# An antibody Fv against ribosomal RNA small subunit methyltransferase G

Target, from Rhodobacterales: MDPQAELREADVDVSRETVETLEQYVRLLRTWNTKINIVAPGTVRDAWSRHIVDSAQLFPMMREGQHWLDVGSGGGLPGLVVAILAKEDARDLEVTCVESDARKCAFMRTVARELKLPVQILRARVEELEPQRADVISARALTQLPGLLDIASRHLSDGGVALFPKGEKYALEVEKARERWTFRCEQVQSKTHPDAVVLKIGDLRRA

Starting Fv: VH: QVQLVQSGAEVKKPGESVKVSCKASGYTFTNKFIHWVRQAPGQGLEWMGWISPLTGYTQYNEKFKGRVTITADKSTSTAYMELSSLRSEDTAVYYCARRDYAFKYWGQGTTVTVSS VL: DIQMTQSPSSLSASVGDRVTITCKASQNIRDRLAWYQQKPGKAPKLLISSASSLQSGVPSRFSGSGSGTDFTLTISSLQPEDFATYFCQQVRKKRLTFGQGTKVEIK

A model of the two together, with the target as the first chain:
Amino acid sequence: MDPQAELREADVDVSRETVETLEQYVRLLRTWNTKINIVAPGTVRDAWSRHIVDSAQLFPMMREGQHWLDVGSGGGLPGLVVAILAKEDARDLEVTCVESDARKCAFMRTVARELKLPVQILRARVEELEPQRADVISARALTQLPGLLDIASRHLSDGGVALFPKGEKYALEVEKARERWTFRCEQVQSKTHPDAVVLKIGDLRRA
Amino acid sequence: QVQLVQSGAEVKKPGESVKVSCKASGYTFTNKFIHWVRQAPGQGLEWMGWISPLTGYTQYNEKFKGRVTITADKSTSTAYMELSSLRSEDTAVYYCARRDYAFKYWGQGTTVTVSS
Amino acid sequence: DIQMTQSPSSLSASVGDRVTITCKASQNIRDRLAWYQQKPGKAPKLLISSASSLQSGVPSRFSGSGSGTDFTLTISSLQPEDFATYFCQQVRKKRLTFGQGTKVEIK
């Protein structure tokens, strides 16, 4: 089990220093999860593949852009993982994590401070937040696709893209979303879940 | 239209410091990093560092670490680069630049001359 | 740091000539390369991003190719306004680095 090789198979080529930073994040996550259940306890043992690689695979899906908004960030997945990867990547990337739970925000702020991450942690409900003009929006399992597109329409910049991990029933969610929205949709096979995809959505307009 | 307007030319003596300003307009200042790049006479381009105006986080080229300080003032949409302990080899044109993928937007350049 | 080495350092050419400039990276940068043109007293001008993507307003006689470590800028039919210095730049890793430049002079 080589962490760096596992990331490389997900198209994430990083230094050993970055791997060590991600391992520090995992250690913080495990410590805090005993107190506040940031992630499901059954996933903590396999946190590297289930959370780190699963989050990291989104990073290469962004070609351009400088503002990444992670909605319902929880423990910072994928937002803080993206921020760690961005430390050595040439892209000028600013990450904003939105989370309404005060304890999860405290965790994320602790991680950002200890790992010296250039991130903004907003304690807010996303529907009450001023438009963020993000180049990329991510969200894991926050709500169904039509609701996610409501969020994206408010917070995406022109030309921005949304990255939404979805299970094998994603086609039904896309069909339902097209009742209210027009959008370009690319399905990228998940590197960590064989029956899952990441929906890469752009050119979002109301139908 | 994005514009980066820099402060005027400076003449300095060795051992002094210089602070160059870069006023940004035409976009939301906190959404983009500001980079500094210099070019000695007849020489190539040399990246010095960047700042995130949103968070204040910086990264410096190790060659200049310890002598360069990059700051940003959100209220005036202005970035600054200060280079201390000037030497004659610091004579160069100093550019601020903003990138999307690569550096499309450049300031007009500020000539800094270091002579005794 | 990723070293960027350009060849040649200078060249002489006539109007109408095909000009080729190469740029070699010390490690794999995929397609994360930009090309710039710089005229005396001016800031660099971005010509090409992502190794081959021509910027808006740049004449189609400019083209870029390559990936990994070896990259090429080509001017298919040199014009009088193309006499300038050309720089490559890697945009793969945060510590951005430029090639030393290639001066294109009139023969």

The site centred on the target's acid-rich stretch from K87 to E94, flanked by R63, Q66, P118 and Q120. Binder residues are prefixed H: (heavy) or L: (light) and numbered sequentially along each chain; unprefixed residues are the target's. Every structure and effect described here came from computational prediction, not experiment.

## The stretch from E88 to E94

Step 1 changed N to G at position H:31, K to P at L:93 and K to D at L:94. H:N31 had grazed Q66, L:K93 had paired with E88, and L:K94 had hydrogen-bonded to the backbone around D89. The variant ranked far worse, with no reliable pose. Losing positive charge and adding an acid beside E88 and D89 may have been responsible.

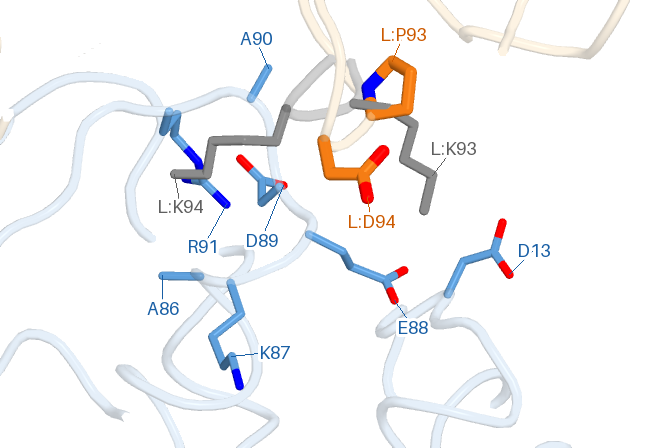
K to D at L:94 and K to P at L:93, overlaid on the earlier pose near E88 and D89, with old side chains gray, new ones orange and target residues blue. Only one of the repeated predictions is pictured each time, with dashes for its possible hydrogen bonds; the discussion ignores those that don't recur across predictions.

Step 2 changed S to G at H:52, R to I at H:99 and K to R at L:94. H:S52 had hydrogen-bonded to E94, H:R99 had formed a salt bridge with D92, and L:K94 had lain along K87 to D89. Binding became far less likely, by the model, which could not place the Fv confidently. Taking partners away from both D92 and E94 was a plausible cause.

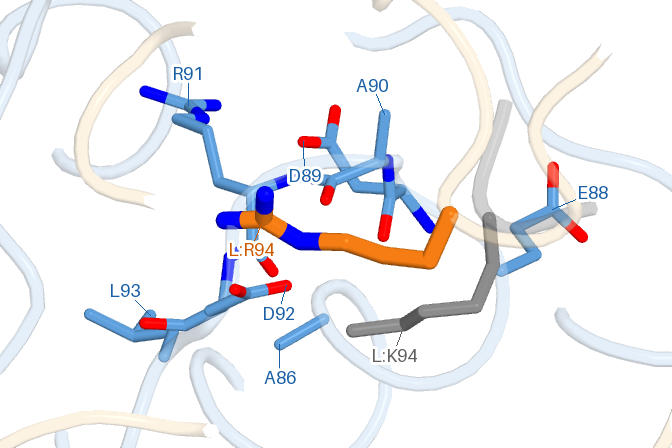
K to R at L:94, overlaid on the earlier pose beside E88 to R91.

Step 3 changed F to H at H:33, R to Q at H:99 and D to Y at H:100. H:F33 had rested on D92 to E94, H:R99 had paired with D92, and the H:D100 backbone had bonded to Q66. This combination was expected to hurt badly, and its pose was uncertain. Glutamine cannot balance D92's charge, which may have mattered.

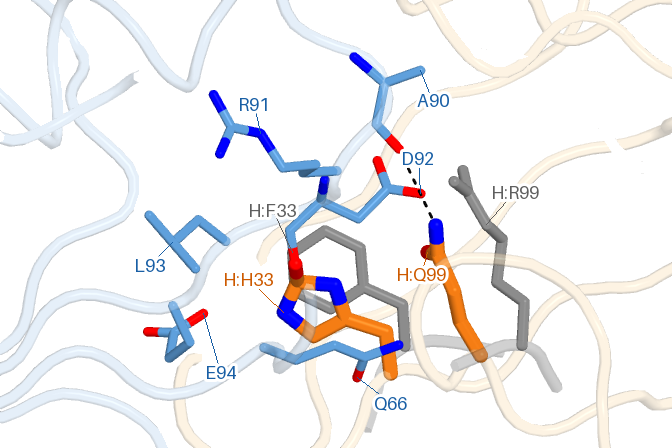
R to Q at H:99 and F to H at H:33, near A90 to E94.

## The heavy-chain face, from Q66 to P118

Step 4 changed K to Y at H:32, which had leaned on Q66, along with T to I at H:55 and Y to F at H:57, both against P118. The model ranked it far worse and found no dependable pose. The contacts did not explain so large a drop.

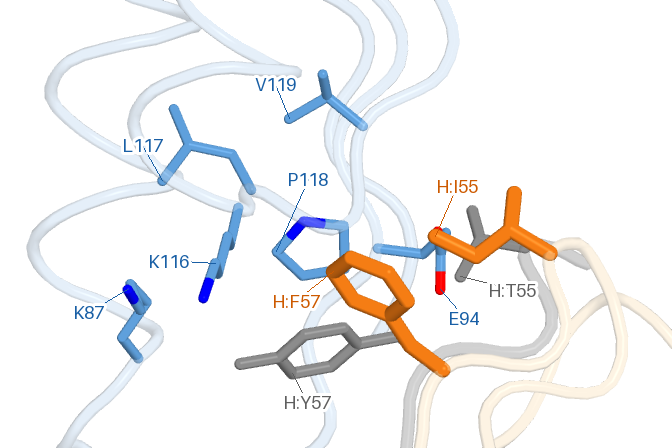
T to I at H:55 and Y to F at H:57, overlaid on the earlier pose near K116 to V119.

Step 5 changed N to Y at H:31, F to D at H:33 and D to S at L:31. The old residues had, respectively, brushed Q66, covered D92 to E94 and paired with R63. Predicted binding was much weaker, with no settled pose. An aspartate facing D92 and E94 would probably be repelled, though the lost R63 salt bridge could also have counted.

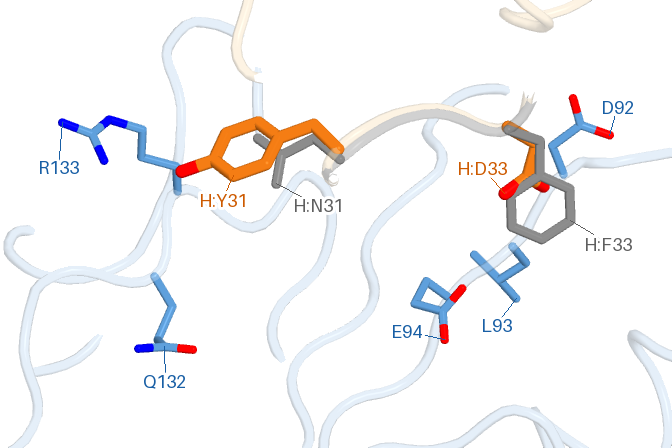
N to Y at H:31 and F to D at H:33, overlaid on the earlier pose near D92, E94 and R133.

Step 6 changed K to R at H:32, H to A at H:35 and L to V at L:96. H:K32 had touched Q66, H:H35 had hydrogen-bonded to D92, and L:L96 had just reached A90. The result ranked far worse and could not be placed reliably. Alanine cannot supply the histidine's bond to D92, a possible reason.

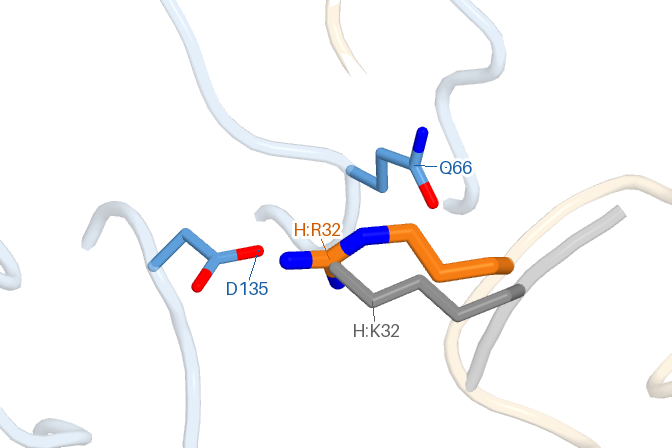
K to R at H:32, overlaid on the earlier pose near Q66 and D135.

Step 7 changed F to Y at H:33, L to S at H:54 and K to R at L:94. These positions had contacted D92 to E94, E94 and Q120, and the backbone around D89, respectively. The ranking barely moved, so the starting design remained the running best. H:Y33 bonded to the L93 backbone and H:S54 to E94, while L:R94 kept the main-chain bond to E88 but lost lysine's other hydrogen bonds. Gains and losses may have cancelled.

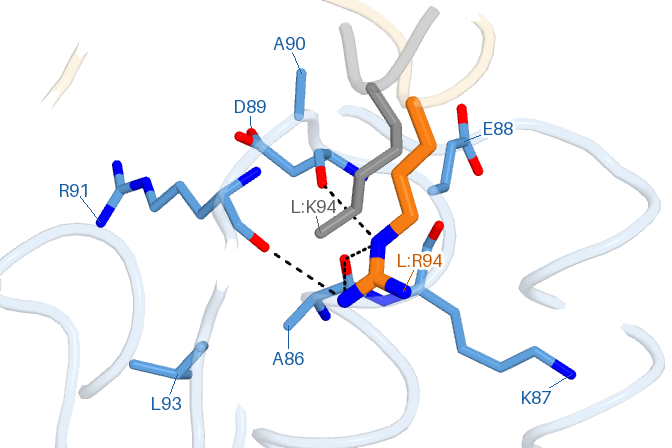
K to R at L:94, beside A86 to R91.

## CDR-H1 and the light-chain loops

Step 8 changed only N to R at H:31, where asparagine had scarcely met Q66. The variant was predicted to bind far more tightly and became the running best. H:R31 hydrogen-bonded to the backbone of Q132 and R133. Arginine's length probably let it reach backbone carbonyls that asparagine could not.

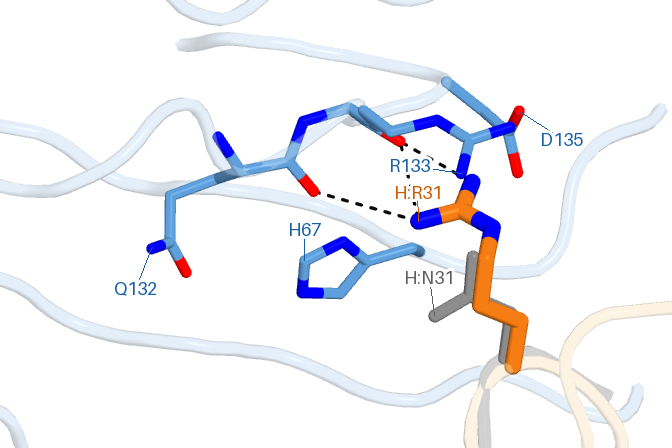
N to R at H:31, with H67, Q132, R133 and D135.

Step 9 changed K to Y at H:32, R to Q at L:32 and K to F at L:94. In the running best, H:K32 had rested on Q66, L:R32 had paired with D89 while close to the like-charged R91, and L:K94 had lain against K87 and E88. The variant ranked better, and all three mutations were carried forward. H:Y32 stayed on Q66, L:Q32 made no lasting contact, and L:F94 kept the packing and main-chain bond with E88. L:K93 picked up a salt bridge to D89. Relief of repulsion from R91 may have helped, but no mutation was isolated.

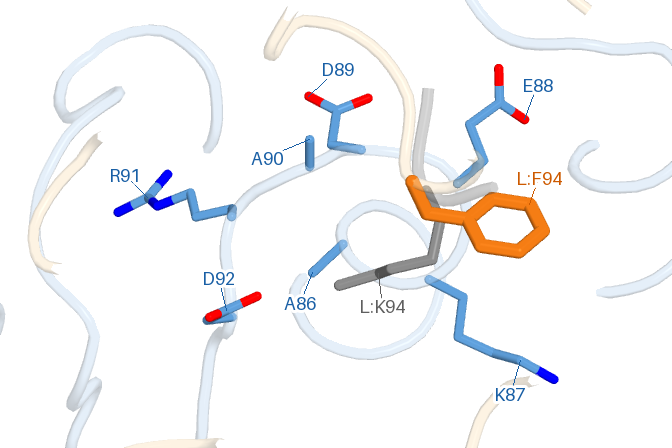
K to F at L:94, beside K87, E88 and D89.

Step 10 changed F to R at H:33, T to V at H:55 and V to Y at L:91. H:F33 had covered D92 and E94, H:T55 had touched P118, and L:V91 had skimmed A90. The variant was about as likely to bind as the running best, by the model, and was not kept. H:R33 formed salt bridges with D92 and E94, H:V55 extended to Q120, and L:Y91 still only skimmed A90. Losses elsewhere, including the L:K93 pairing with D89, may have offset the gains.

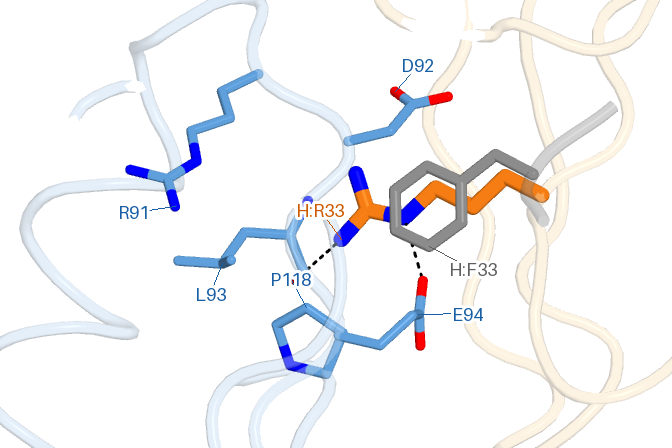
F to R at H:33, with D92, L93 and E94.

Step 11 changed R to N at H:31, A to G at H:102 and F to D at L:94. H:R31 had engaged H67, Q132 and R133, H:A102 had made no stable contact, and L:F94 had held E88. These mutations were expected to hurt and were dropped. H:N31 made only glancing contacts, H:G102 stayed uninvolved, and L:D94 lost E88. Undoing step 8 probably contributed, as might placing an acid near E88.

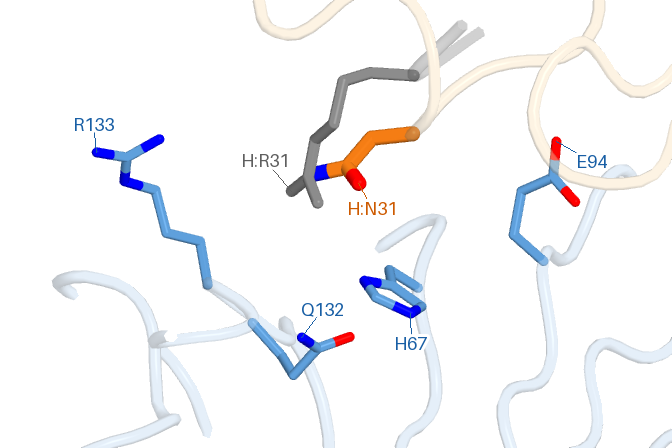
R to N at H:31, with H67, E94, Q132 and R133.

## CDR-H2 and its neighbouring loops

Step 12 changed R to L at H:31, Y to N at H:32 and S to I at H:52. H:R31 had bonded to the Q132 and R133 backbone, H:Y32 had packed against Q66, and H:S52 had bonded to E94. The variant ranked far worse, without a trustworthy pose. Leucine and isoleucine side chains cannot donate hydrogen bonds, so those polar links were presumably lost.

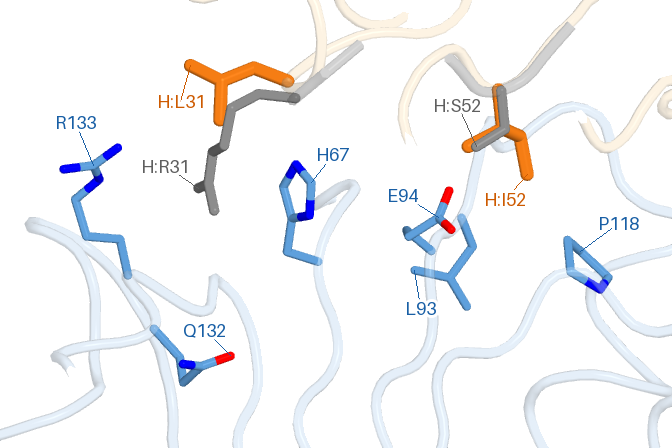
R to L at H:31 and S to I at H:52, overlaid on the earlier pose near H67, E94, Q132 and R133.

Step 13 changed F to R at H:33, T to V at H:55 and Y to F at H:57. H:F33 had lain over D92 and E94, H:T55 against P118, and H:Y57 against K116 and P118. Predicted binding was tighter, and this became the running best. H:R33 paired with both acids and bonded to the L93 backbone, H:V55 added Q120, and H:F57 added L117. Charge pairing and nonpolar packing probably both suited this surface. Step 10 had shared the first two mutations, so the difference lay in gaining H:F57, leaving out L:Y91, or both.

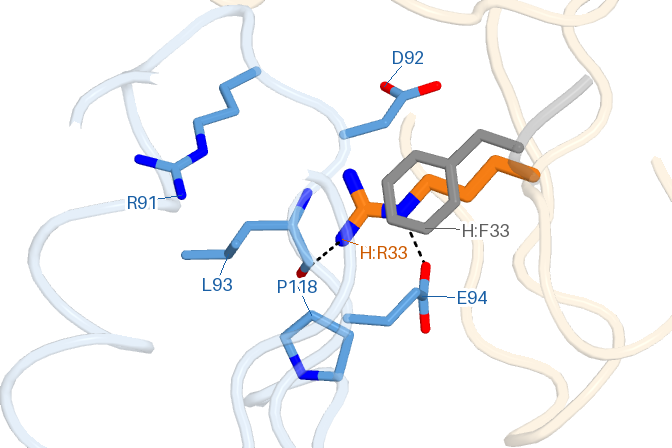
F to R at H:33, with D92, L93, E94 and P118.

Step 14 changed Q to R at L:32, V to Y at L:91 and R to P at L:95. Of the old residues, only L:V91 had even brushed the target, at A90. The ranking was essentially unchanged, and the running best stood. L:R32 grazed D89, L:Y91 grazed D89 and A90, and L:P95 stayed clear. A new salt bridge from L:R30 to D89 may have been balanced by lost main-chain bonds to E88 and A90.

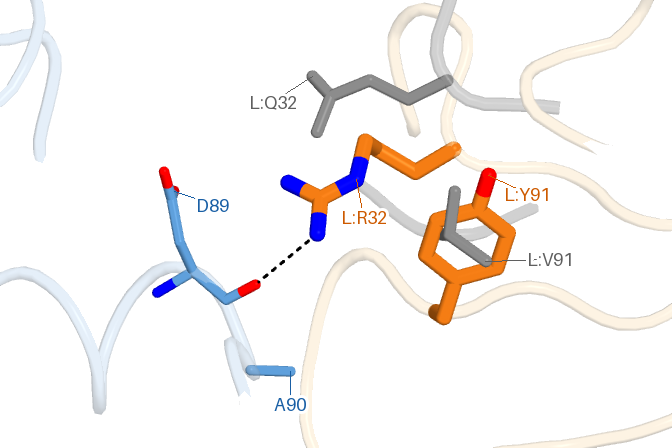
V to Y at L:91 and Q to R at L:32, near D89 and A90.

## The whole interface

The best design came from step 13 and ranked far better than the start, with a confidently predicted interface. Its new residues were H:R31, H:Y32, H:R33, H:V55, H:F57, L:Q32 and L:F94.

Final Fv: VH: QVQLVQSGAEVKKPGESVKVSCKASGYTFTRYRIHWVRQAPGQGLEWMGWISPLVGFTQYNEKFKGRVTITADKSTSTAYMELSSLRSEDTAVYYCARRDYAFKYWGQGTTVTVSS VL: DIQMTQSPSSLSASVGDRVTITCKASQNIRDQLAWYQQKPGKAPKLLISSASSLQSGVPSRFSGSGSGTDFTLTISSLQPEDFATYFCQQVRKFRLTFGQGTKVEIK

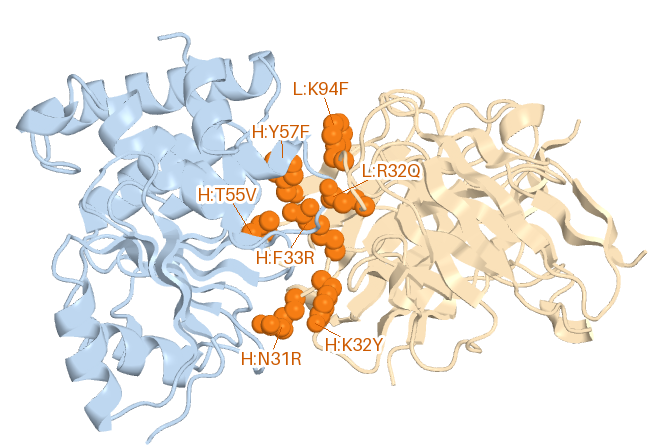
The final complex, with the target pale blue, the binder pale orange and side chains that differ from the start as orange spheres.

The predictions favored a long hydrogen-bond donor at H:31, where arginine reached the Q132 and R133 backbone and gave the only gain traceable to one mutation. They also favored positive and polar partners for the acids: H:R99 and H:H35 for D92, H:S52 for E94, and L:R92 and L:K93 for D89 and E88. H:R33 spanned D92 and E94, although aromatic residues were also tolerated there.

Around this polar centre, the favored design packed H:Y32 on Q66, H:V55 and H:F57 on P118, and L:F94 on E88. L:94 accepted lysine, arginine or phenylalanine, each keeping the main-chain bond to E88.

The predictions argued against acids at H:33 or L:94, and against removing the polar partners at H:35, H:52, H:99 or L:93. Those warnings all came from combined mutations and are tentative: H:Y32 and H:F57 also appeared in a poorly ranked variant before reaching the final design.